The target was a DUF971 domain-containing protein from Acidobacteriota. The site lay along an exposed strand near its N-terminus and took in a second strand, the adjoining loops and a nearby helix.

Target sequence: MAVHLTEIHRQPEKRSLRLSWSDGHSAEFDFDYLRGYCPCATCQGHSAQKVEFHPPRRPVTIEGIEPVGNYAVAFAFSDGHGTGIYRFDFLRDLCPCPRCAGNEAPA

Starting minibinder, 66 residues: GKYPNIWIFPDGKNGFLVAVQPDGPDIIFRFFYVSRNEVESFLLDRFDEFSDDAKRKILRFLKKLQ

Here is the predicted structure of the unmutated complex.
Amino acid sequence: MAVHLTEIHRQPEKRSLRLSWSDGHSAEFDFDYLRGYCPCATCQGHSAQKVEFHPPRRPVTIEGIEPVGNYAVAFAFSDGHGTGIYRFDFLRDLCPCPRCAGNEAPA
Amino acid sequence: GKYPNIWIFPDGKNGFLVAVQPDGPDIIFRFFYVSRNEVESFLLDRFDEFSDDAKRKILRFLKKLQ
């Protein structure tokens, strides 16, 4: 069953995005959480076995969002970083809601 | 217009993902998964809500759709 992103709502007052999915799930993703899980090689290193959290040095905002094909989005962060491509399935795996987060750690 | 941007990607053999970004301070994206048989009516029913640039993208897409 393919899970597709259906809505992104930017909440600057909460410093988060709310993501909604085709199976009815939704959750809030903090800007810093998304930035810290940027999956690009520069952020993760060329030899990284899995995507790990690397906290930003200071708080960031998301200033732009662009679709990448039918499967992903790119975020433009206030620190100038914008090279990470966040697949919809990767974003779903990162979901921080109590239901998703309480089950398992990423890996 | 209400929608300054639109993206249209193939989604399987008989469908499209249509992503729209409403104009406003909160960046909201909506993603619609529309069948090939319905995509023309979907876009035309909403045509007046799009910016001139997005309208041009829509017209170009529809010309290629046949």
């Amino acid at each position: 069953m393919a899970v597709h992103l259906t809505e992104i709502h930017r909440q600057p007052e909460k410093r988060s995005l709310r993501l909604s999915w085709s199976d009815g799930h939704s959750a809030e993703f903090d800007f810093d959480y998304l930035r810290g899980y940027c999956p690009c090689a520069t952020c993760q290193g060329h030899s990284a076995q899995k995507v790990e959290f690397h906290p930003p040095r200071r708080p960031v905002t998301i200033e732009g969002i662009e679709p990448v094909g039918n499967y992903a989005v790119a975020f433009a962060f206030s620190d100038g970083h914008g090279t990470g491509i966040y697949r919809f399935d990767f974003l779903r795996d990162l979901c921080p809601c109590p239901r998703c987060a309480g089950n398992e750690a990423p890996a | 217009g209400k929608y300054p941007n639109i993206w249209i990607f193939p989604d399987g053999k008989n469908g499209f993902l249509v992503a729209v970004q409403p104009d406003g301070p909160d960046i909201i994206f909506r993603f619609f998964y529309v069948s090939r048989n319905e995509v023309e009516s979907f876009l035309l029913d909403r045509f007046d809500e799009f910016s001139d640039d997005a309208k041009r993208k829509i017209l170009r897409f529809l010309k290629k759709l046949q």

Nothing was tested at the bench; all structures and effects on binding are model predictions.

The binder's third strand and the loop before it ran alongside the target, with backbone hydrogen bonds from binder I27, F29 and F31 to target R10, I8 and T6, respectively. Its first two strands faced target E66 to N70. Each mutant was made from, and compared with, the best design so far, called the baseline.

Mutant 1 combined I to V at position 6 with A to I at position 19, and was superior by the score. Position 6, in the first strand, made no lasting target contact. In the second strand, A19 had only grazed target P67, whereas the larger isoleucine rested against its ring. Better nonpolar contact may explain the gain, though neither mutation was tested alone. Both entered the baseline.

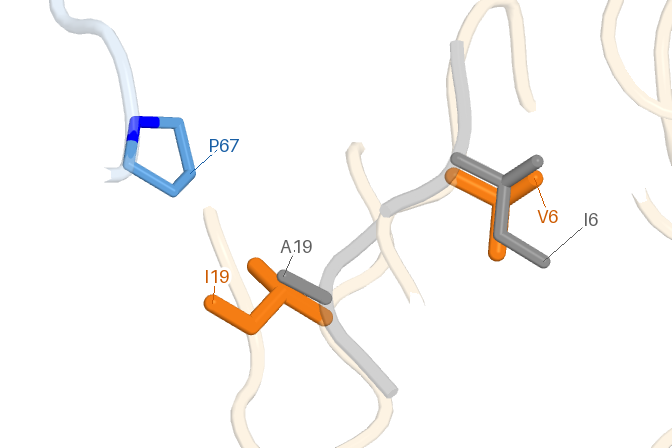
A to I at position 19 and I to V at position 6, with target P67; close-ups show old side chains in gray, new ones in orange and target residues in blue. In every panel, a dashed line is a polar contact in that particular model; only those that persist from model to model count as bonds in the text.

Mutant 2, F to L at position 29, came out far ahead in the prediction. This third-strand residue kept its backbone bond to target I8 and its contact with I65, and now reached P67 too. Binder I27 also met target I65, and binder R30 met target E7. Leucine probably fitted this nonpolar patch better than a rigid ring, and it was carried forward.

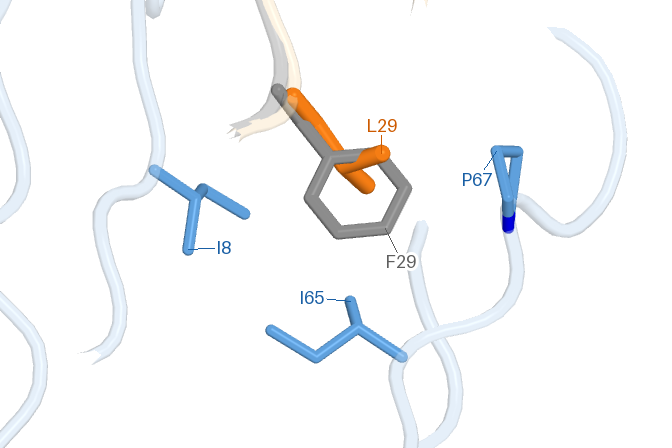
F to L at position 29, with target I8, I65 and P67.

Mutant 3, D to Y at position 26, was predicted to be severely damaging. The loop aspartate had sat near the like-charged target E13. Tyrosine hydrogen-bonded to E13 and touched H9, Q11 and P12, but binder F9, P10 and L17 all lost their contacts with target N70. The local gain may have pulled the binder away from the other side of the site.

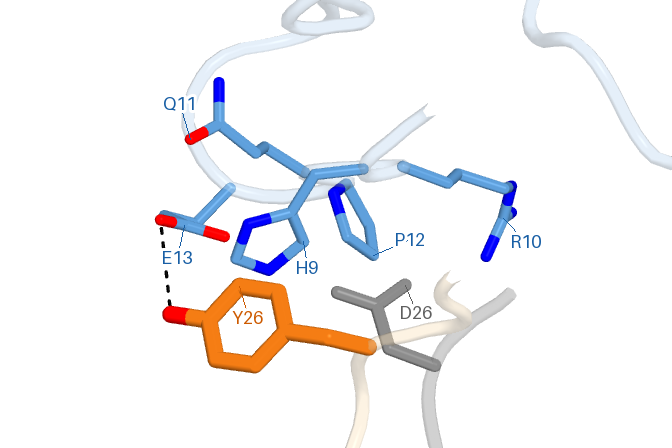
D to Y at position 26, with target H9 through E13.

Mutant 4 paired D to E at position 26 with L to A at position 29, and underperformed in silico. Alanine no longer reached target P67, and the backbone bond to target R10 passed from binder I27 to E26. Either the smaller side chain or the shifted loop could have been responsible.

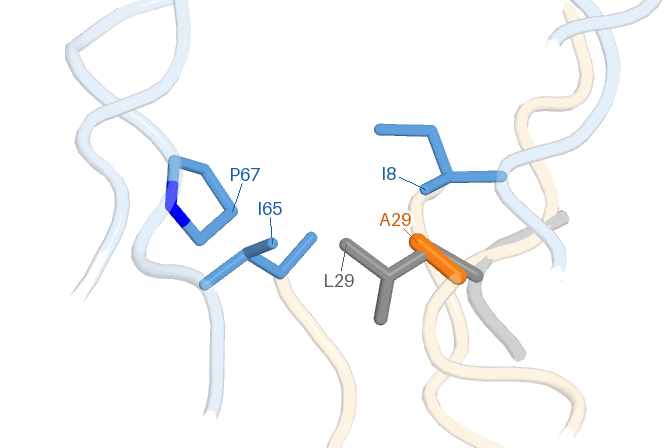
L to A at position 29, with target I8, I65 and P67.

In mutant 5, L to A at position 17 was predicted to be deleterious. The second-strand leucine had lain against target N70, which alanine scarcely reached. That lost cover was the likely cost.

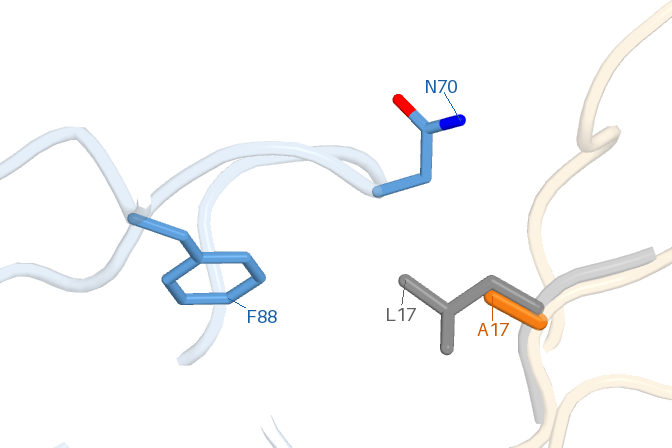
L to A at position 17, with target N70 and F88.

Mutant 6, I to Y at position 28, was inferior by the score. Tyrosine kept this third-strand position's contacts with target E7 and H9 and added a hydrogen bond to E7. However, binder R30 lost its salt bridge to E7, and binder L29 lost target P67. The new bond apparently did not repay what was displaced.

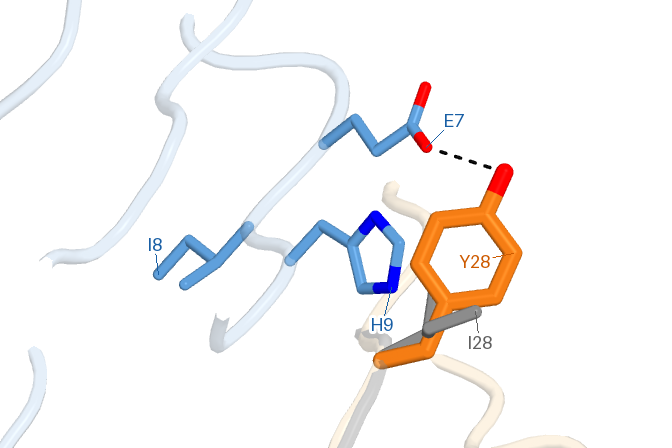
I to Y at position 28, with target E7, I8 and H9.

Mutant 7 carried I to T at position 28 and L to F at position 29, and came out far behind in the prediction. Threonine hydrogen-bonded to target H9, but phenylalanine missed target P67, and the salt bridge from binder R30 disappeared. Since this reversed the large gain of mutant 2, the ring was the likelier cause.

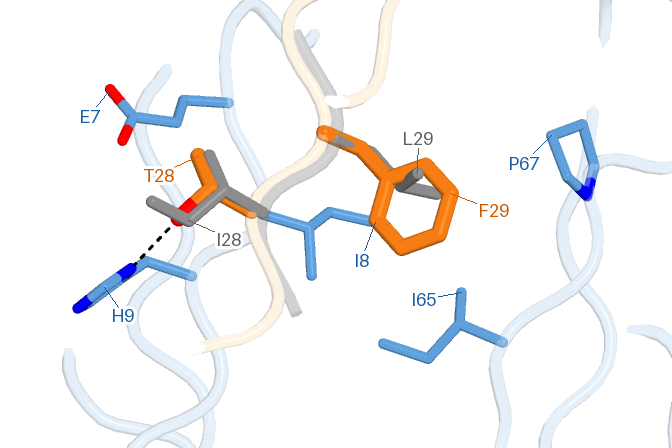
I to T at position 28 and L to F at position 29, with target E7, I8, H9, I65 and P67.

Mutant 8, with D to H at position 26 and Y to W at position 33, underperformed in silico. Histidine removed the like-charge pairing with target E13 and touched P12. At the far end of the third strand, tryptophan kept target H4, exchanged M1 for F88 and hydrogen-bonded to the L5 backbone. These contacts did not explain the decline.

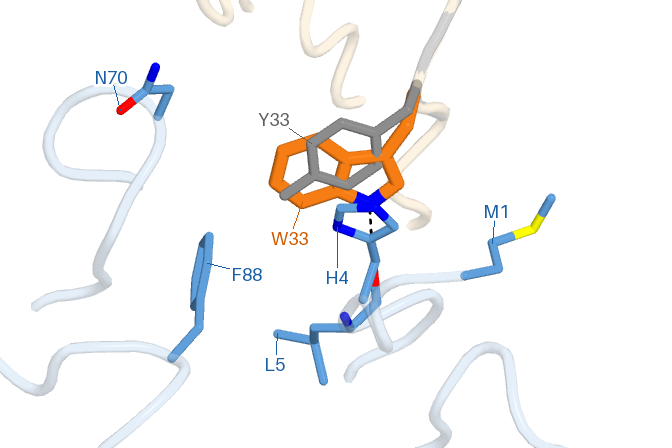
Y to W at position 33, with target M1, H4, L5, N70 and F88.

In mutant 9, I to T at position 28 together with F to I at position 31 was predicted to be neutral. Threonine again bonded to target H9. In the third strand, I31 lost phenylalanine's contacts with target E7 and I8 but kept L5, T6, F88 and the backbone bond. A branched hydrophobe seemed adequate here, at least alongside T28. The baseline was unchanged.

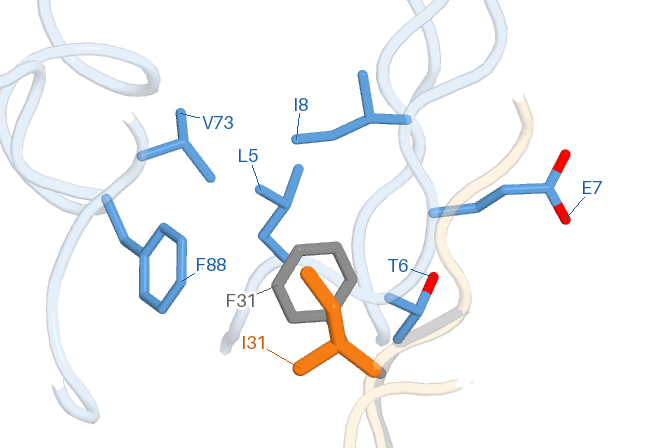
F to I at position 31, with target L5 through I8, V73 and F88.

Mutant 10, D to F at position 26, was inferior by the score. Phenylalanine touched target P12 and removed the apparent repulsion from E13, so the contacts offered no explanation. As every replacement here had fared worse, alone or in a pair, aspartate may have suited the binder's own loop.

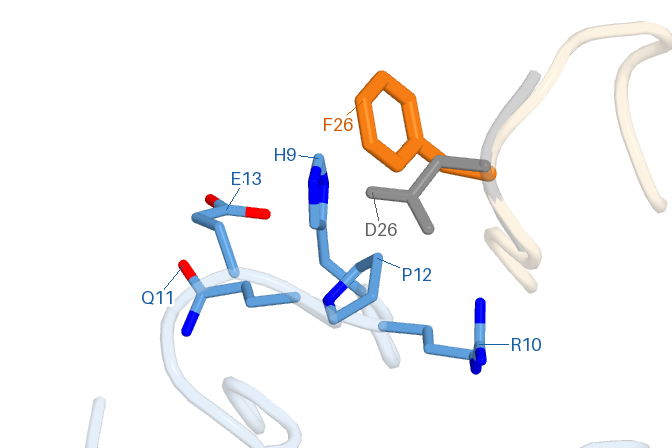
D to F at position 26, with target H9 through E13.

Mutant 11 joined D to N at position 11 with R to E at position 30, and was predicted to be damaging. First-strand position 11 only brushed target N70 before and after. At third-strand position 30, a salt bridge with target E7 gave way to two neighboring negative charges, the more plausible cause.

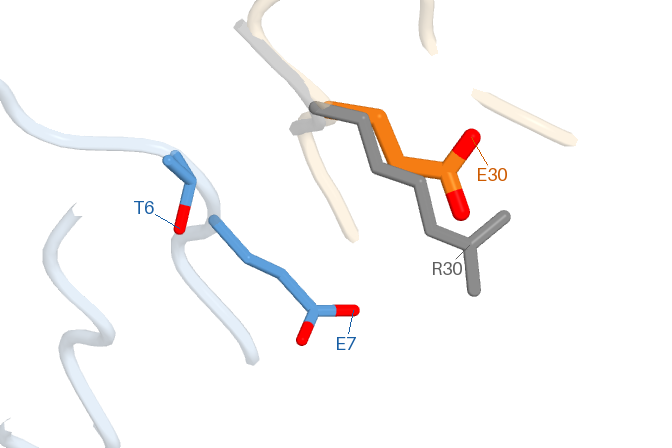
R to E at position 30, with target T6 and E7.

Mutant 12, F to Y at position 31, came out behind in the prediction. The ring lost contact with target E7 but still met L5, T6, I8 and F88. Because mutant 9 had lost E7 here without penalty, the likelier problem was a polar hydroxyl in largely nonpolar surroundings.

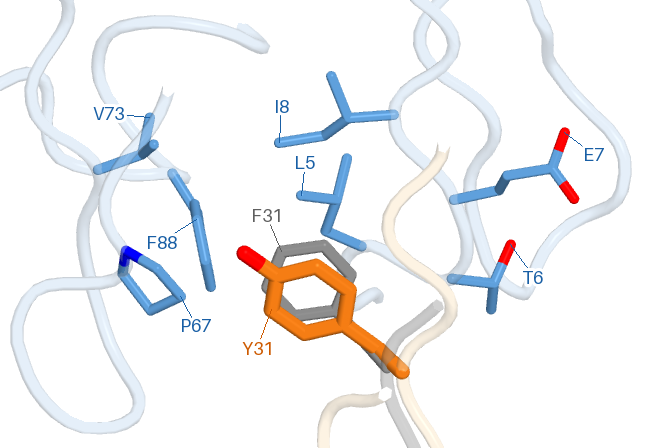
F to Y at position 31, with target L5 through I8, P67, V73 and F88.

Mutant 13, with P to N at position 4 and P to M at position 22, outperformed the baseline in silico. Neither position held a lasting target contact, and binder L29 even lost target P67, so the interface did not account for the gain. Proline lacks the amide hydrogen used in strand pairing, and replacing it in the first and second strands may have helped the binder's own sheet. Both mutations were retained.

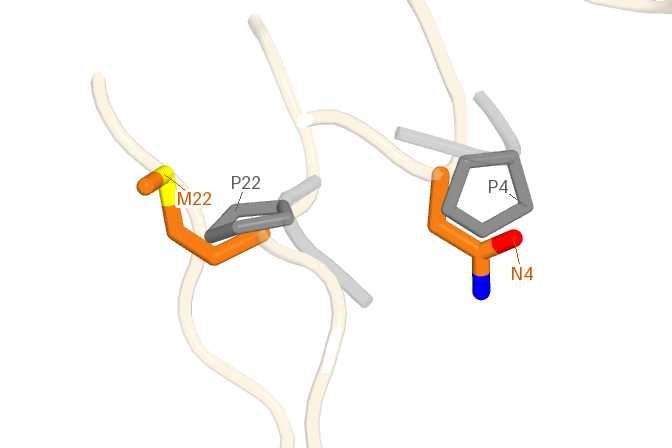
P to N at position 4 and P to M at position 22, with no target residue close enough to draw.

Mutant 14 combined F to T at position 9 with L to N at position 17, and was predicted to be deleterious. The first-strand phenylalanine had covered target P67, G69 and N70, whereas threonine only skimmed the latter two. N17 hydrogen-bonded to the backbone of target N70, but binder D11 lost its bond to that residue. Small polar groups seemed a poor exchange for broad nonpolar contact.

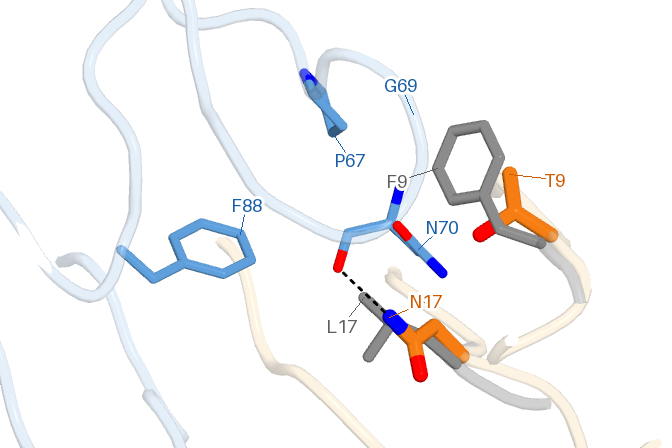
F to T at position 9 and L to N at position 17, with target P67, G69, N70 and F88.

Mutant 15, L to I at position 17 with F to A at position 31, was inferior by the score. Isoleucine still lay against target N70. Alanine held on to target T6 but gave up L5, E7, I8 and F88. The emptied hydrophobic patch was probably the main cost, although binder W7 and D11 also lost hydrogen bonds.

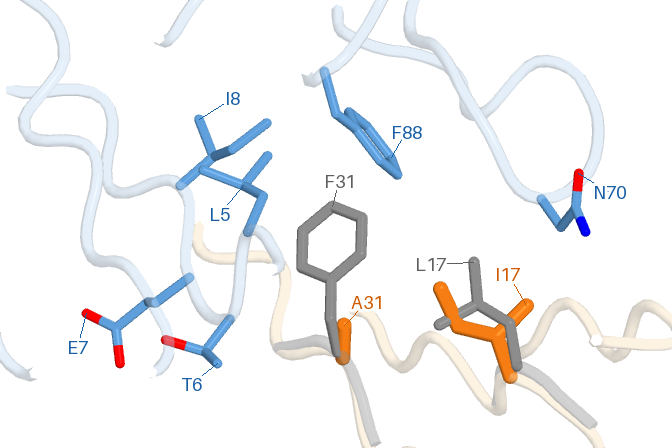
L to I at position 17 and F to A at position 31, with target L5 through I8, N70 and F88.

In mutant 16, I to M at position 27 and E to K at position 49 were predicted to be tolerated, with no net gain. Methionine traded target I65 for E63 and G64. It still touched target R10 but lost the backbone bond, while binder P25 formed one instead, suggesting a loop able to compensate. Position 49, in a helix, made no lasting target contact. Neither mutation was kept.

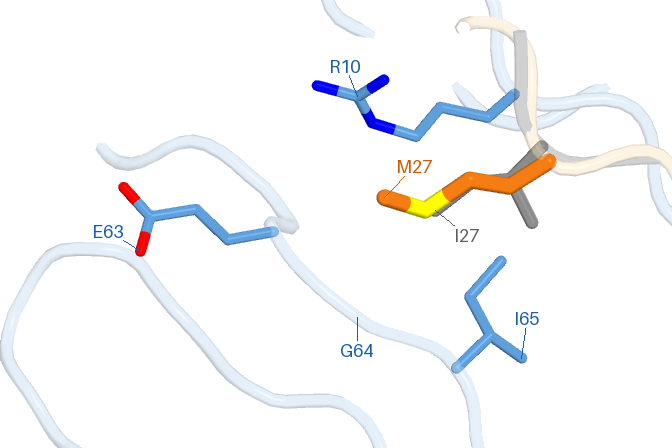
I to M at position 27, with target R10, E63, G64 and I65.

Mutant 17 paired I to S at position 19 with L to K at position 29, and underperformed in silico. Serine still touched target P67, and lysine kept the I8 backbone bond and I65 contact, though binder I27 lost I65. Placing polar and charged groups against this nonpolar patch was probably unfavorable even with those contacts preserved.

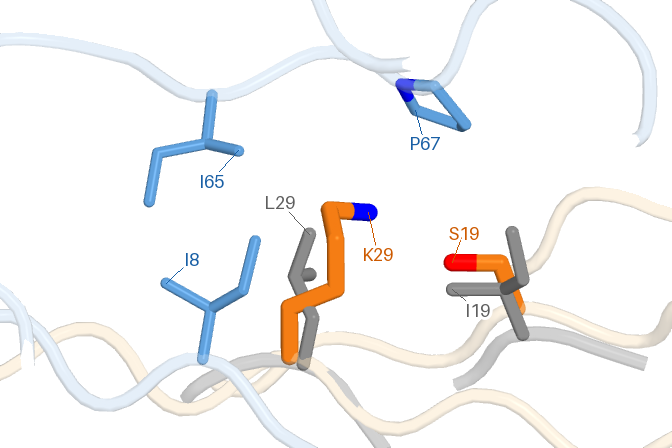
I to S at position 19 and L to K at position 29, with target I8, I65 and P67.

Mutant 18, F to Y at position 9 with R to K at position 30, came out level in the prediction and was not adopted. Tyrosine kept target G69 and N70 but lost P67, and lysine touched target E7 without a salt bridge. Retaining a ring and a positive charge apparently sufficed.

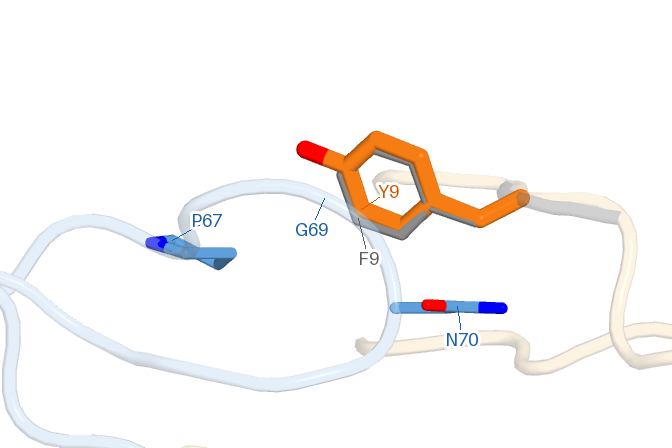
F to Y at position 9, with target P67, G69 and N70.

The best design was mutant 13, which carried V6, I19, L29, N4 and M22. It was far superior to the start by the score, and its interface was predicted with confidence.

Final sequence: GKYNNVWIFPDGKNGFLVIVQMDGPDIILRFFYVSRNEVESFLLDRFDEFSDDAKRKILRFLKKLQ

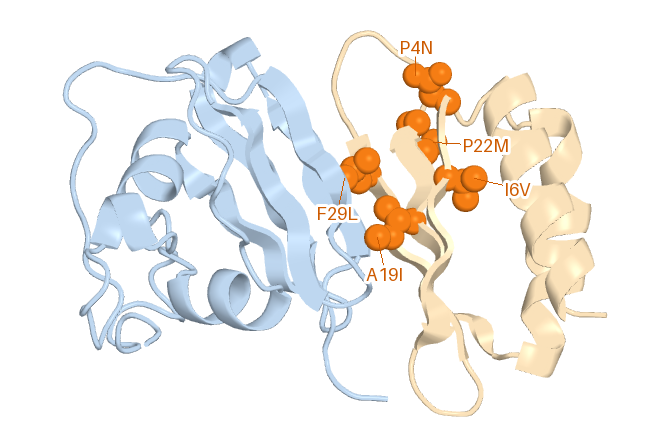
The final complex, with the target in pale blue, the binder in pale orange and side chains that differ from the start as orange spheres.

Against this target, the predictions favored a binder strand paired with the backbone of target T6, I8 and R10 and flanked by well-fitted nonpolar side chains. Binder position 29 did best with leucine against target I65, position 19 with isoleucine against P67, and position 31 with phenylalanine, or possibly isoleucine, against L5 and F88. Around target G69 and N70, the preference was for an aromatic ring at binder position 9 and leucine at 17. Position 30 favored a positive charge opposite target E7, and position 26 was best left as aspartate. Removing the prolines at 4 and 22 together also helped.

The predictions disfavored rings at binder positions 26 and 29, tyrosine at 28 or 31, and alanine at 17. Less certainly, since they were tested only in pairs, they argued against a negative charge at 30 and small or polar replacements for the hydrophobes at 9, 19, 29 and 31.